A surface that mixes greasy side chains, charges and exposed backbone poses an awkward chemical problem: a binder has to cover the nonpolar parts without stranding any polar group that it cuts off from water. The site considered here, on the ribonuclease VapC from Actinomycetota, was of this kind, with a largely hydrophobic loop beside helices bearing tryptophan, leucine, arginine and lysine. Every structure and binding outcome below came from computational prediction, and nothing was measured.

Target sequence: MAGDPAARRAYLDASAAVKLVLVEPESATLRAFLEPMATMSSSELLKAELVRAVRRRAEAVEWSRGRLLDKATELLDVMDLFTLDGAVFSLAGHLDPVSVRALDALHVATALQVAPLRAFVSYDRRQLDAARRAGLSTVSPGAEAA

Starting minibinder, 70 residues: MEVTREDAERLWAKYADFYLIILRRYGEAAADELSAFAGLFDDPEEFAREFVKKYPQWREGLEEALRRLR

In the starting model, the binder's first helix met the target loop from Val23 to Pro25. Its second helix ran across target Val23 and residues from Arg57 to Lys71, and its third reached target Trp63. Each step made swaps in the binder and was compared with the template, meaning the best design up to that point. Because swaps came in pairs, their individual effects could only be inferred.

The Ala16Val + Glu33Asp variant showed greatly reduced predicted binding. In the template, binder Ala16 rested on target Pro25 and binder Glu33 on target Ala60, but the variant could not be placed with confidence. Valine adds branching close to the backbone, aspartate has a shorter reach than glutamate, and both suit a helix less well than the residues they replaced. The starting design remained the template.

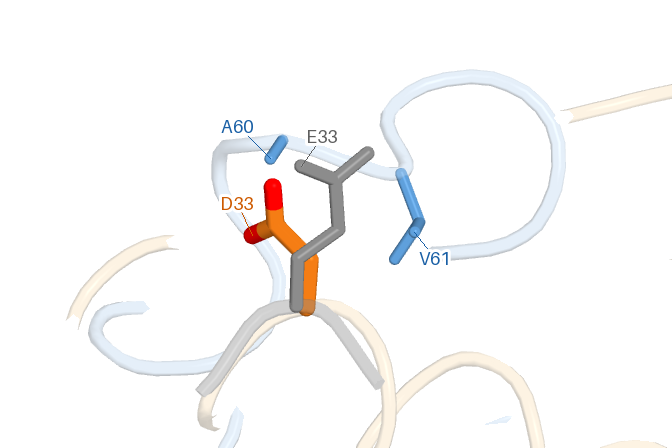
Glu33Asp near target Ala60 and Val61, with the old side chain in gray, the new one in orange and target residues in blue. In every panel, a dashed line is a polar contact in that particular model; the text follows the consensus of the predictions, so the two can differ.

With Phe37Tyr + Leu40Phe, modelled binding dropped, and the pair was not kept. Binder Phe37 had lain against target Trp63, while binder Leu40 nestled among target Trp63, Ser64, Arg67 and Leu68. No reliable arrangement emerged for the variant. An added hydroxyl beside the tryptophan, or a rigid ring in place of leucine, may have disturbed this shared patch.

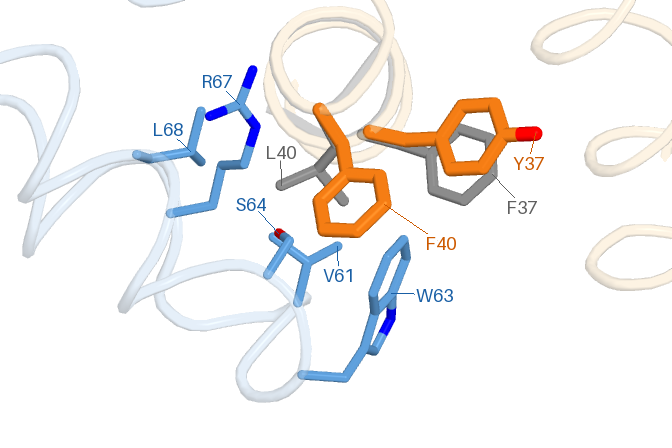
Leu40Phe and Phe37Tyr with target Val61, Trp63, Ser64, Arg67 and Leu68.

The predicted binding outlook for Tyr15Leu + Ser35Pro was strongly negative. Binder Tyr15 and Ser35 had both hydrogen-bonded to the backbone of target Val23, with the tyrosine also covering Val23 and Glu24 of the target. Leucine has no hydroxyl, and proline lacks both a hydroxyl and a backbone NH. Those losses could explain why the variant found no dependable position, and it was set aside.

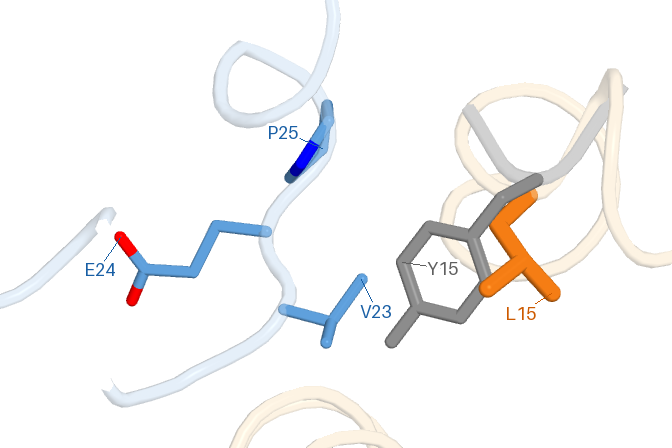
Tyr15Leu, overlaid on the earlier design's pose, with target Val23, Glu24 and Pro25.

The Tyr15Leu + Glu33His variant probably bound far worse, according to the model, and was also discarded. Its placement was uncertain even with binder Ser35 intact. That strengthened the suspicion that the tyrosine's ring and hydrogen bond mattered at the target loop, although histidine might also have fitted poorly where glutamate had touched target Ala60.

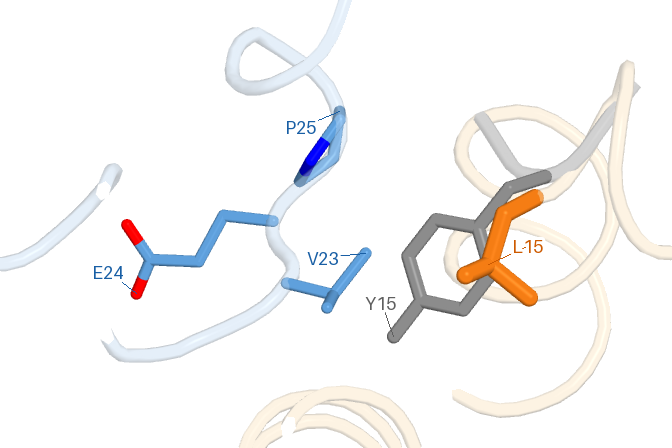
Tyr15Leu beside target Val23, Glu24 and Pro25, with the variant superimposed on the earlier pose.

For predicted binding, Ala38Gly + Leu40Phe was very harmful. The methyl group of binder Ala38 had pressed on target Val23; glycine removed that group and tends to loosen helices. The model gave no trustworthy complex, and the template stood. The setback exceeded that of the earlier Leu40Phe pair, hinting that the glycine carried a cost of its own.

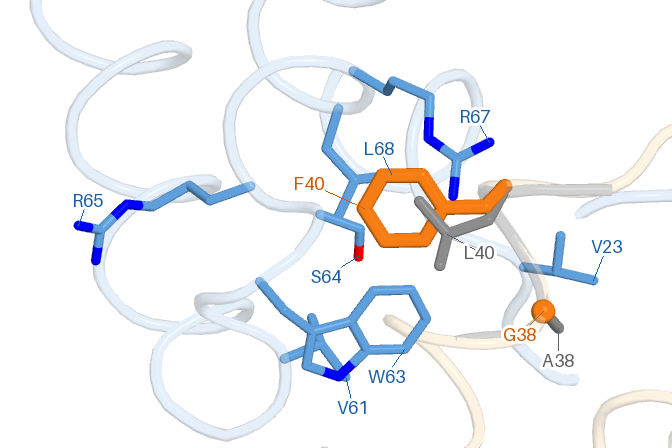
Leu40Phe and Ala38Gly, laid onto the earlier pose, with target Val23, Trp63, Ser64, Arg67 and Leu68.

The computed verdict on Ala16Leu + Leu40Glu was a severely impaired binder, which was not retained. Its position on the target was unresolved. Leucine may have crowded target Pro25, where alanine had fitted. Glutamate at binder position 40 could in principle pair with target Arg67, but it would also bring a charge against target Trp63 and Leu68, where shedding water is expensive.

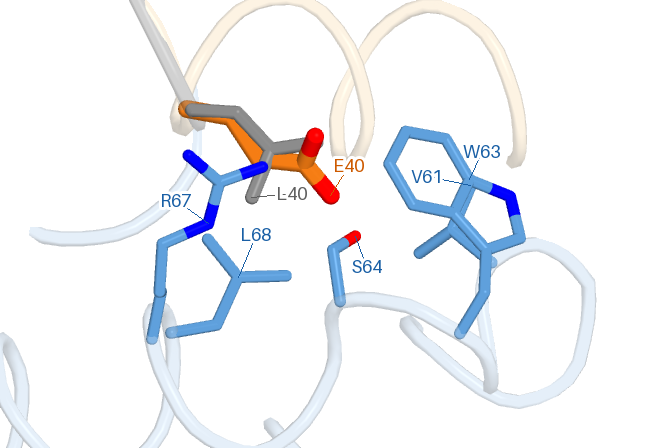
Leu40Glu, placed in the earlier pose, among target Val61, Trp63, Ser64, Arg67 and Leu68.

The Ser35Asn + Ala38Ser variant showed sharply reduced binding in the prediction and was dropped. Both original residues had contacted target Val23, and no convincing docking survived their replacement. Asparagine can form hydrogen bonds, but at a different reach from serine, while the new serine put a hydroxyl where a methyl had met the valine. Either change could have spoiled a close fit.

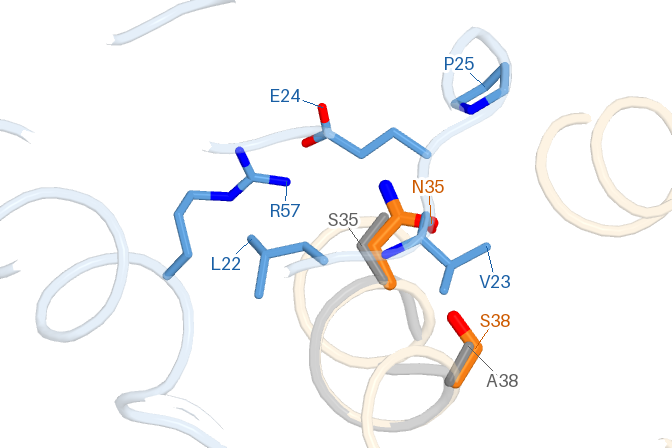
Ser35Asn and Ala38Ser, overlaid on the earlier pose, near target Leu22, Val23, Glu24, Pro25 and Arg57.

When Ala36Lys + Leu40Ile was tried, modelled binding fell steeply, leaving the template unchanged. Binder Ala36 had faced target Ala58 and Val61, a nonpolar setting close to the positive target Arg57 and plausibly a poor home for lysine. Isoleucine kept leucine's greasiness but moved its branch toward the backbone. With the bound arrangement in doubt, neither explanation could be checked.

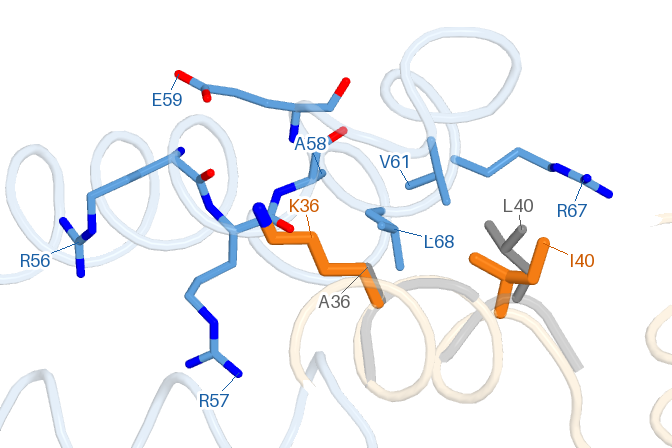
Leu40Ile and Ala36Lys, superimposed on the earlier pose, with target Arg57, Ala58, Val61, Arg67 and Leu68.

The predicted binding outlook for Val52Ala + Lys54Arg was positive, and this variant became the template. Binder position 52 had no persistent contact with the target before or after. Arg54 lay against target Trp63 as lysine had, and its flat guanidinium group may have suited the aromatic ring better. Elsewhere, binder Asp42 gained a salt bridge to target Lys71, suggesting a small adjustment of the interface that either swap could have caused.

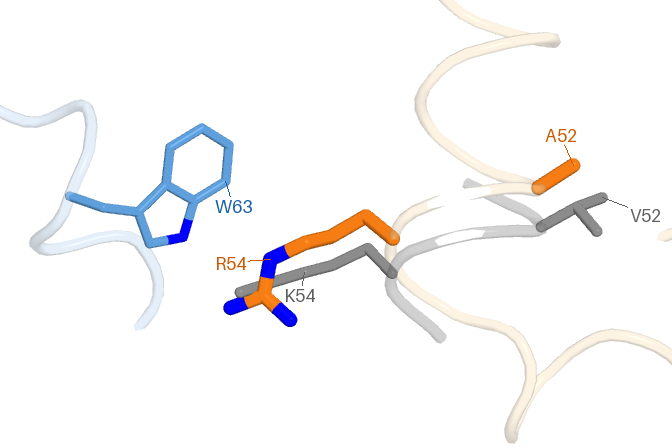
Lys54Arg and Val52Ala, shown with target Trp63.

The Ala38Asn + Leu40Ile variant was expected to bind much worse and was passed over. In the new template, binder Leu40 held its usual patch and also hydrogen-bonded through its backbone to target Arg67. The variant had no well-defined placement. Isoleucine may have upset that fit, and asparagine set a larger, polar group where alanine had met target Val23.

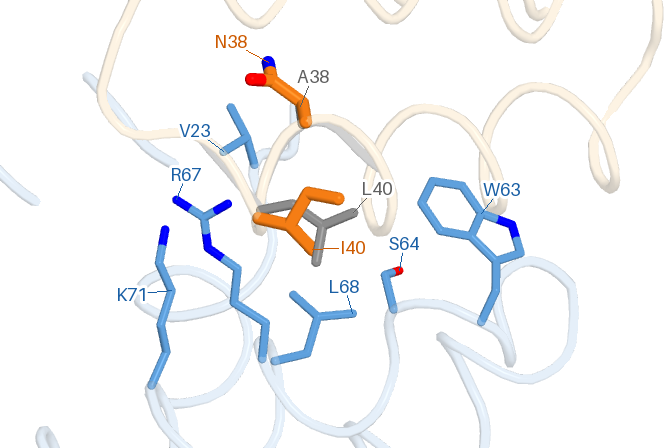
Leu40Ile and Ala38Asn with target Val23, Trp63, Ser64, Arg67, Leu68 and Lys71.

For modelled binding, Phe37Val + Arg54Trp was harmful, so the template was kept. Binder Val37 still touched target Trp63, though with a smaller side chain, whereas binder Trp54 made no lasting target contact. Target Val61 also lost binder Ala36 as a partner and gained binder Glu33. Thinner coverage of the target's tryptophan was a plausible cause; putting an aromatic residue nearby did not ensure that the rings would meet.

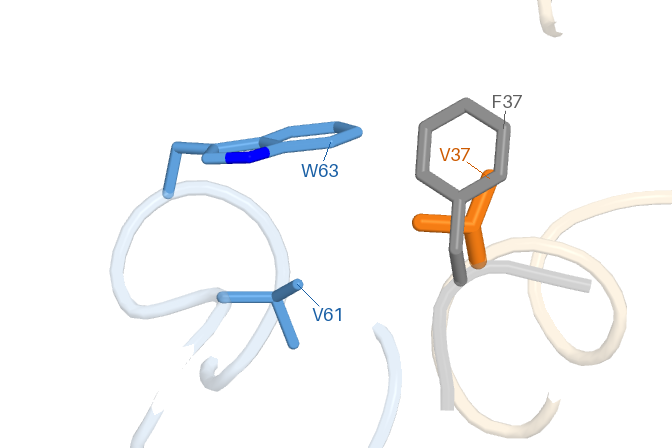
Phe37Val beside target Val61 and Trp63.

The computed verdict on Leu23Arg + Asp32Ser was an improved binder, and both swaps were carried forward. Binder position 23 made no steady contact with the target in either form. At binder position 32, a salt bridge to target Arg57 became a hydrogen bond from serine. Exposed salt bridges often contribute little because water competes for both charges, so a neutral partner may have sufficed. The contacts alone did not explain the gain.

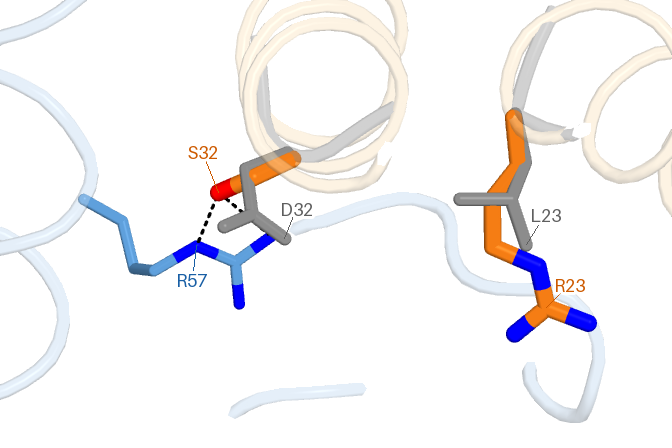
Asp32Ser and Leu23Arg, shown with target Arg57.

The Tyr19Lys + Ala38Pro variant showed a large reduction in predicted binding and went no further. Binder Tyr19 had covered target Pro25, a common pairing in which an aromatic face meets the proline ring, and lysine offered no such face. Proline at binder position 38 probably distorted the helix beside target Val23. No credible complex was obtained.

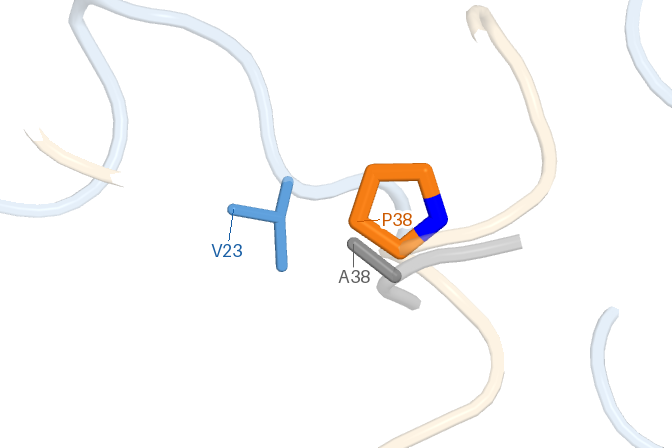
Ala38Pro next to target Val23.

With Ala38Trp + Gly39Trp, binding plunged in the model, and the template stayed. Binder Ala38 had touched target Val23, and the backbone of binder Gly39 had hydrogen-bonded to target Lys71. The variant could not be seated reliably. Replacing the smallest side chains with the largest likely prevented the helix from approaching closely enough.

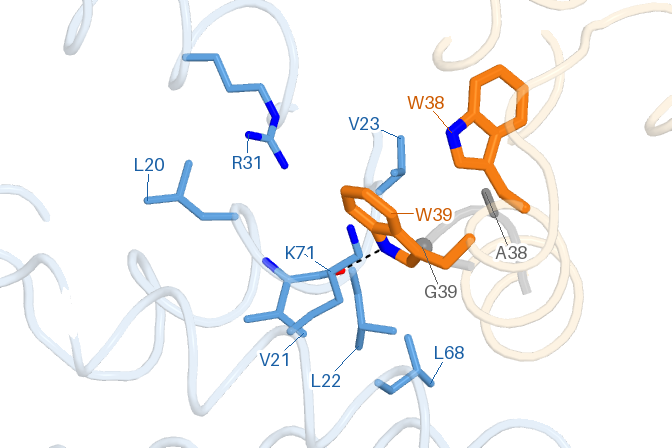
Gly39Trp and Ala38Trp with target Val21, Leu22, Val23, Leu68 and Lys71.

The modelled binding outlook for Tyr19Phe + Ala38Gln was very unfavorable, and the pair was rejected. Binder Phe19 still lay on target Pro25 and binder Gln38 on target Val23. There were even new contacts, from binder Tyr15 to target Pro25 and from binder Phe37 to target Val61, so the contacts did not account for the decline. A long polar residue replacing alanine was the likelier culprit, though the missing tyrosine hydroxyl could not be excluded.

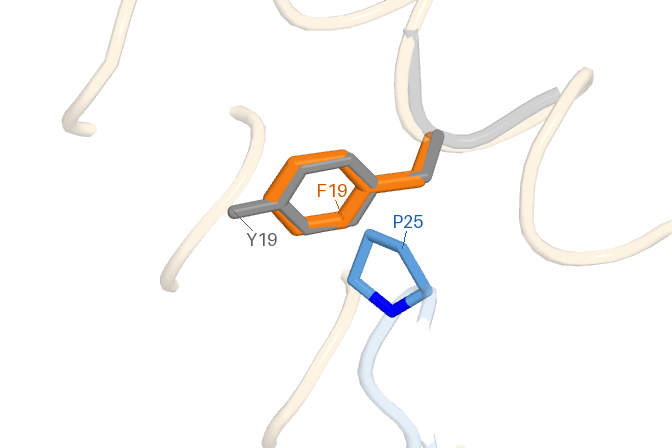
Tyr19Phe against target Pro25.

The Ala36Val + Arg49Gln variant probably bound better, by prediction, and took over as the template. Binder Ala36 had by then been touching only target Val61; valine kept that contact and extended to target Leu22 and Arg57. Its extra methyl groups appeared to fill space between the target's loop and helix. Binder position 49 had no steady target contact either way, so valine offered the more direct explanation, without being tested alone.

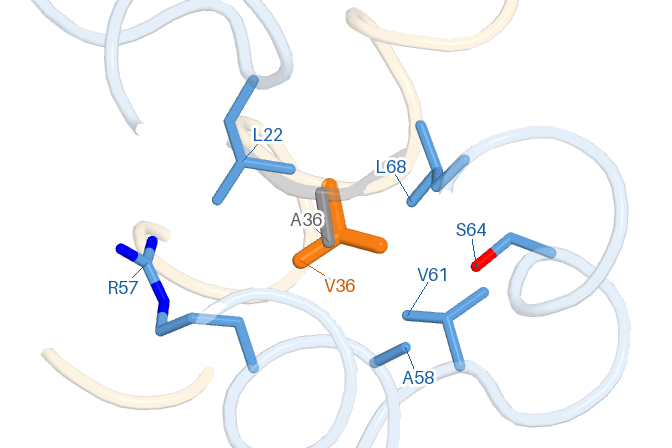
Ala36Val with target Leu22, Arg57, Ala58, Val61, Ser64 and Leu68.

For computed binding, Ala38Val + Leu40Phe was highly damaging and was not adopted. Binder Val38 still met target Val23. Binder Phe40 kept target Trp63, Ser64 and Arg67 as neighbors, but lost target Leu68 and the backbone hydrogen bond to Arg67. Binder Ser32 and Val36 both let go of target Arg57, and binder Ser35 lost its side-chain hydrogen bond to target Val23. The added bulk seemed to have shifted the whole helix.

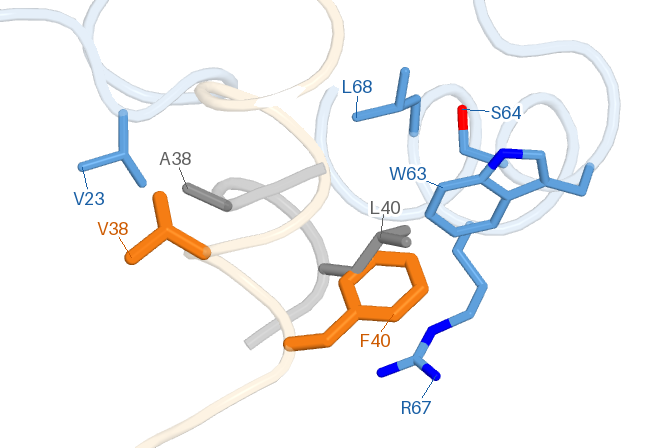
Leu40Phe and Ala38Val with target Val23, Trp63, Ser64, Arg67 and Leu68.

The predicted verdict on Tyr19Gln + Val36Gln was a greatly weakened binder, and the template remained in place. Glutamine replaced both the ring over target Pro25 and the valine lodged among target Leu22, Arg57 and Val61. The variant's placement was uncertain, plausibly because flexible polar amides were poor substitutes at these largely nonpolar contacts.

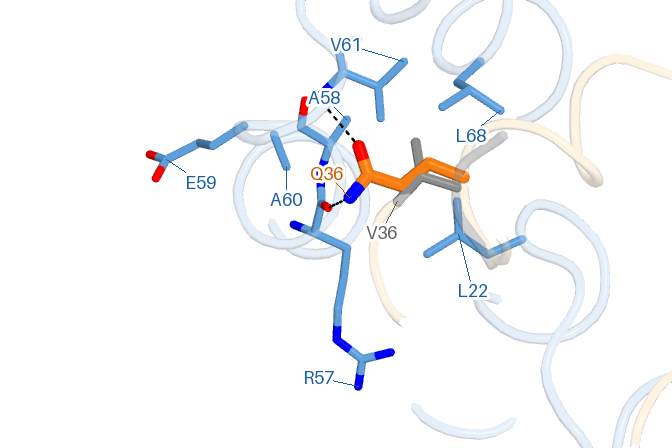
Val36Gln with target Leu22, Arg57, Ala58, Val61 and Leu68.

The best design overall therefore carried Leu23Arg + Asp32Ser + Ala36Val + Arg49Gln + Val52Ala + Lys54Arg. It was predicted to bind far better than the starting design, with a confidently modelled interface. In that model binder Trp12 also touched target Val23, while the salt bridge from binder Asp42 was no longer evident.

Final sequence: MEVTREDAERLWAKYADFYLIIRRRYGEAAASELSVFAGLFDDPEEFAQEFAKRYPQWREGLEEALRRLR

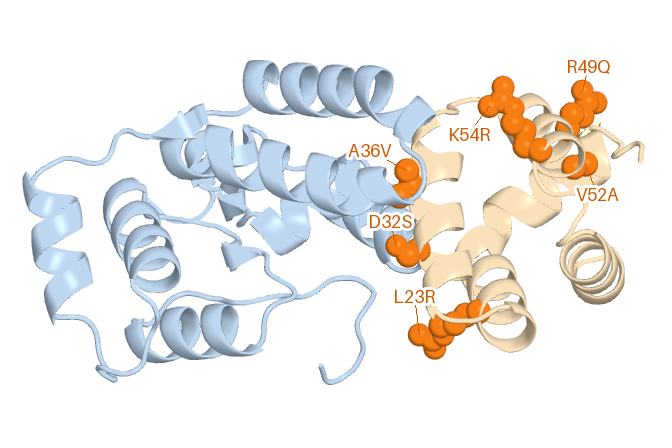
The final complex, with the target in pale blue, the binder in pale orange and side chains that differ from the start as orange spheres.

At the target loop, the predictions favored binder Tyr15 and Ser35 for hydrogen bonding to the backbone of target Val23, a small Ala38 against its side chain, and binder Ala16 and an aromatic Tyr19 over target Pro25. On the helical side, they favored binder Phe37 and Arg54 against target Trp63, Leu40 in the patch from target Trp63 to Leu68, and Gly39 presenting its backbone to target Lys71. A modestly larger nonpolar residue, valine, suited binder position 36, and a neutral serine at binder position 32 served target Arg57.

Every variant that altered binder Tyr15, Ser35, Ala38 or Leu40 fared worse in the predictions, although always with another swap alongside. The models thus argued against proline in the second helix, extra bulk at binder positions 38 to 40, and charged or polar side chains at binder positions 36 and 40. They favored keeping the close fit and backbone hydrogen bonds intact, and adding nonpolar volume only where there was room for it.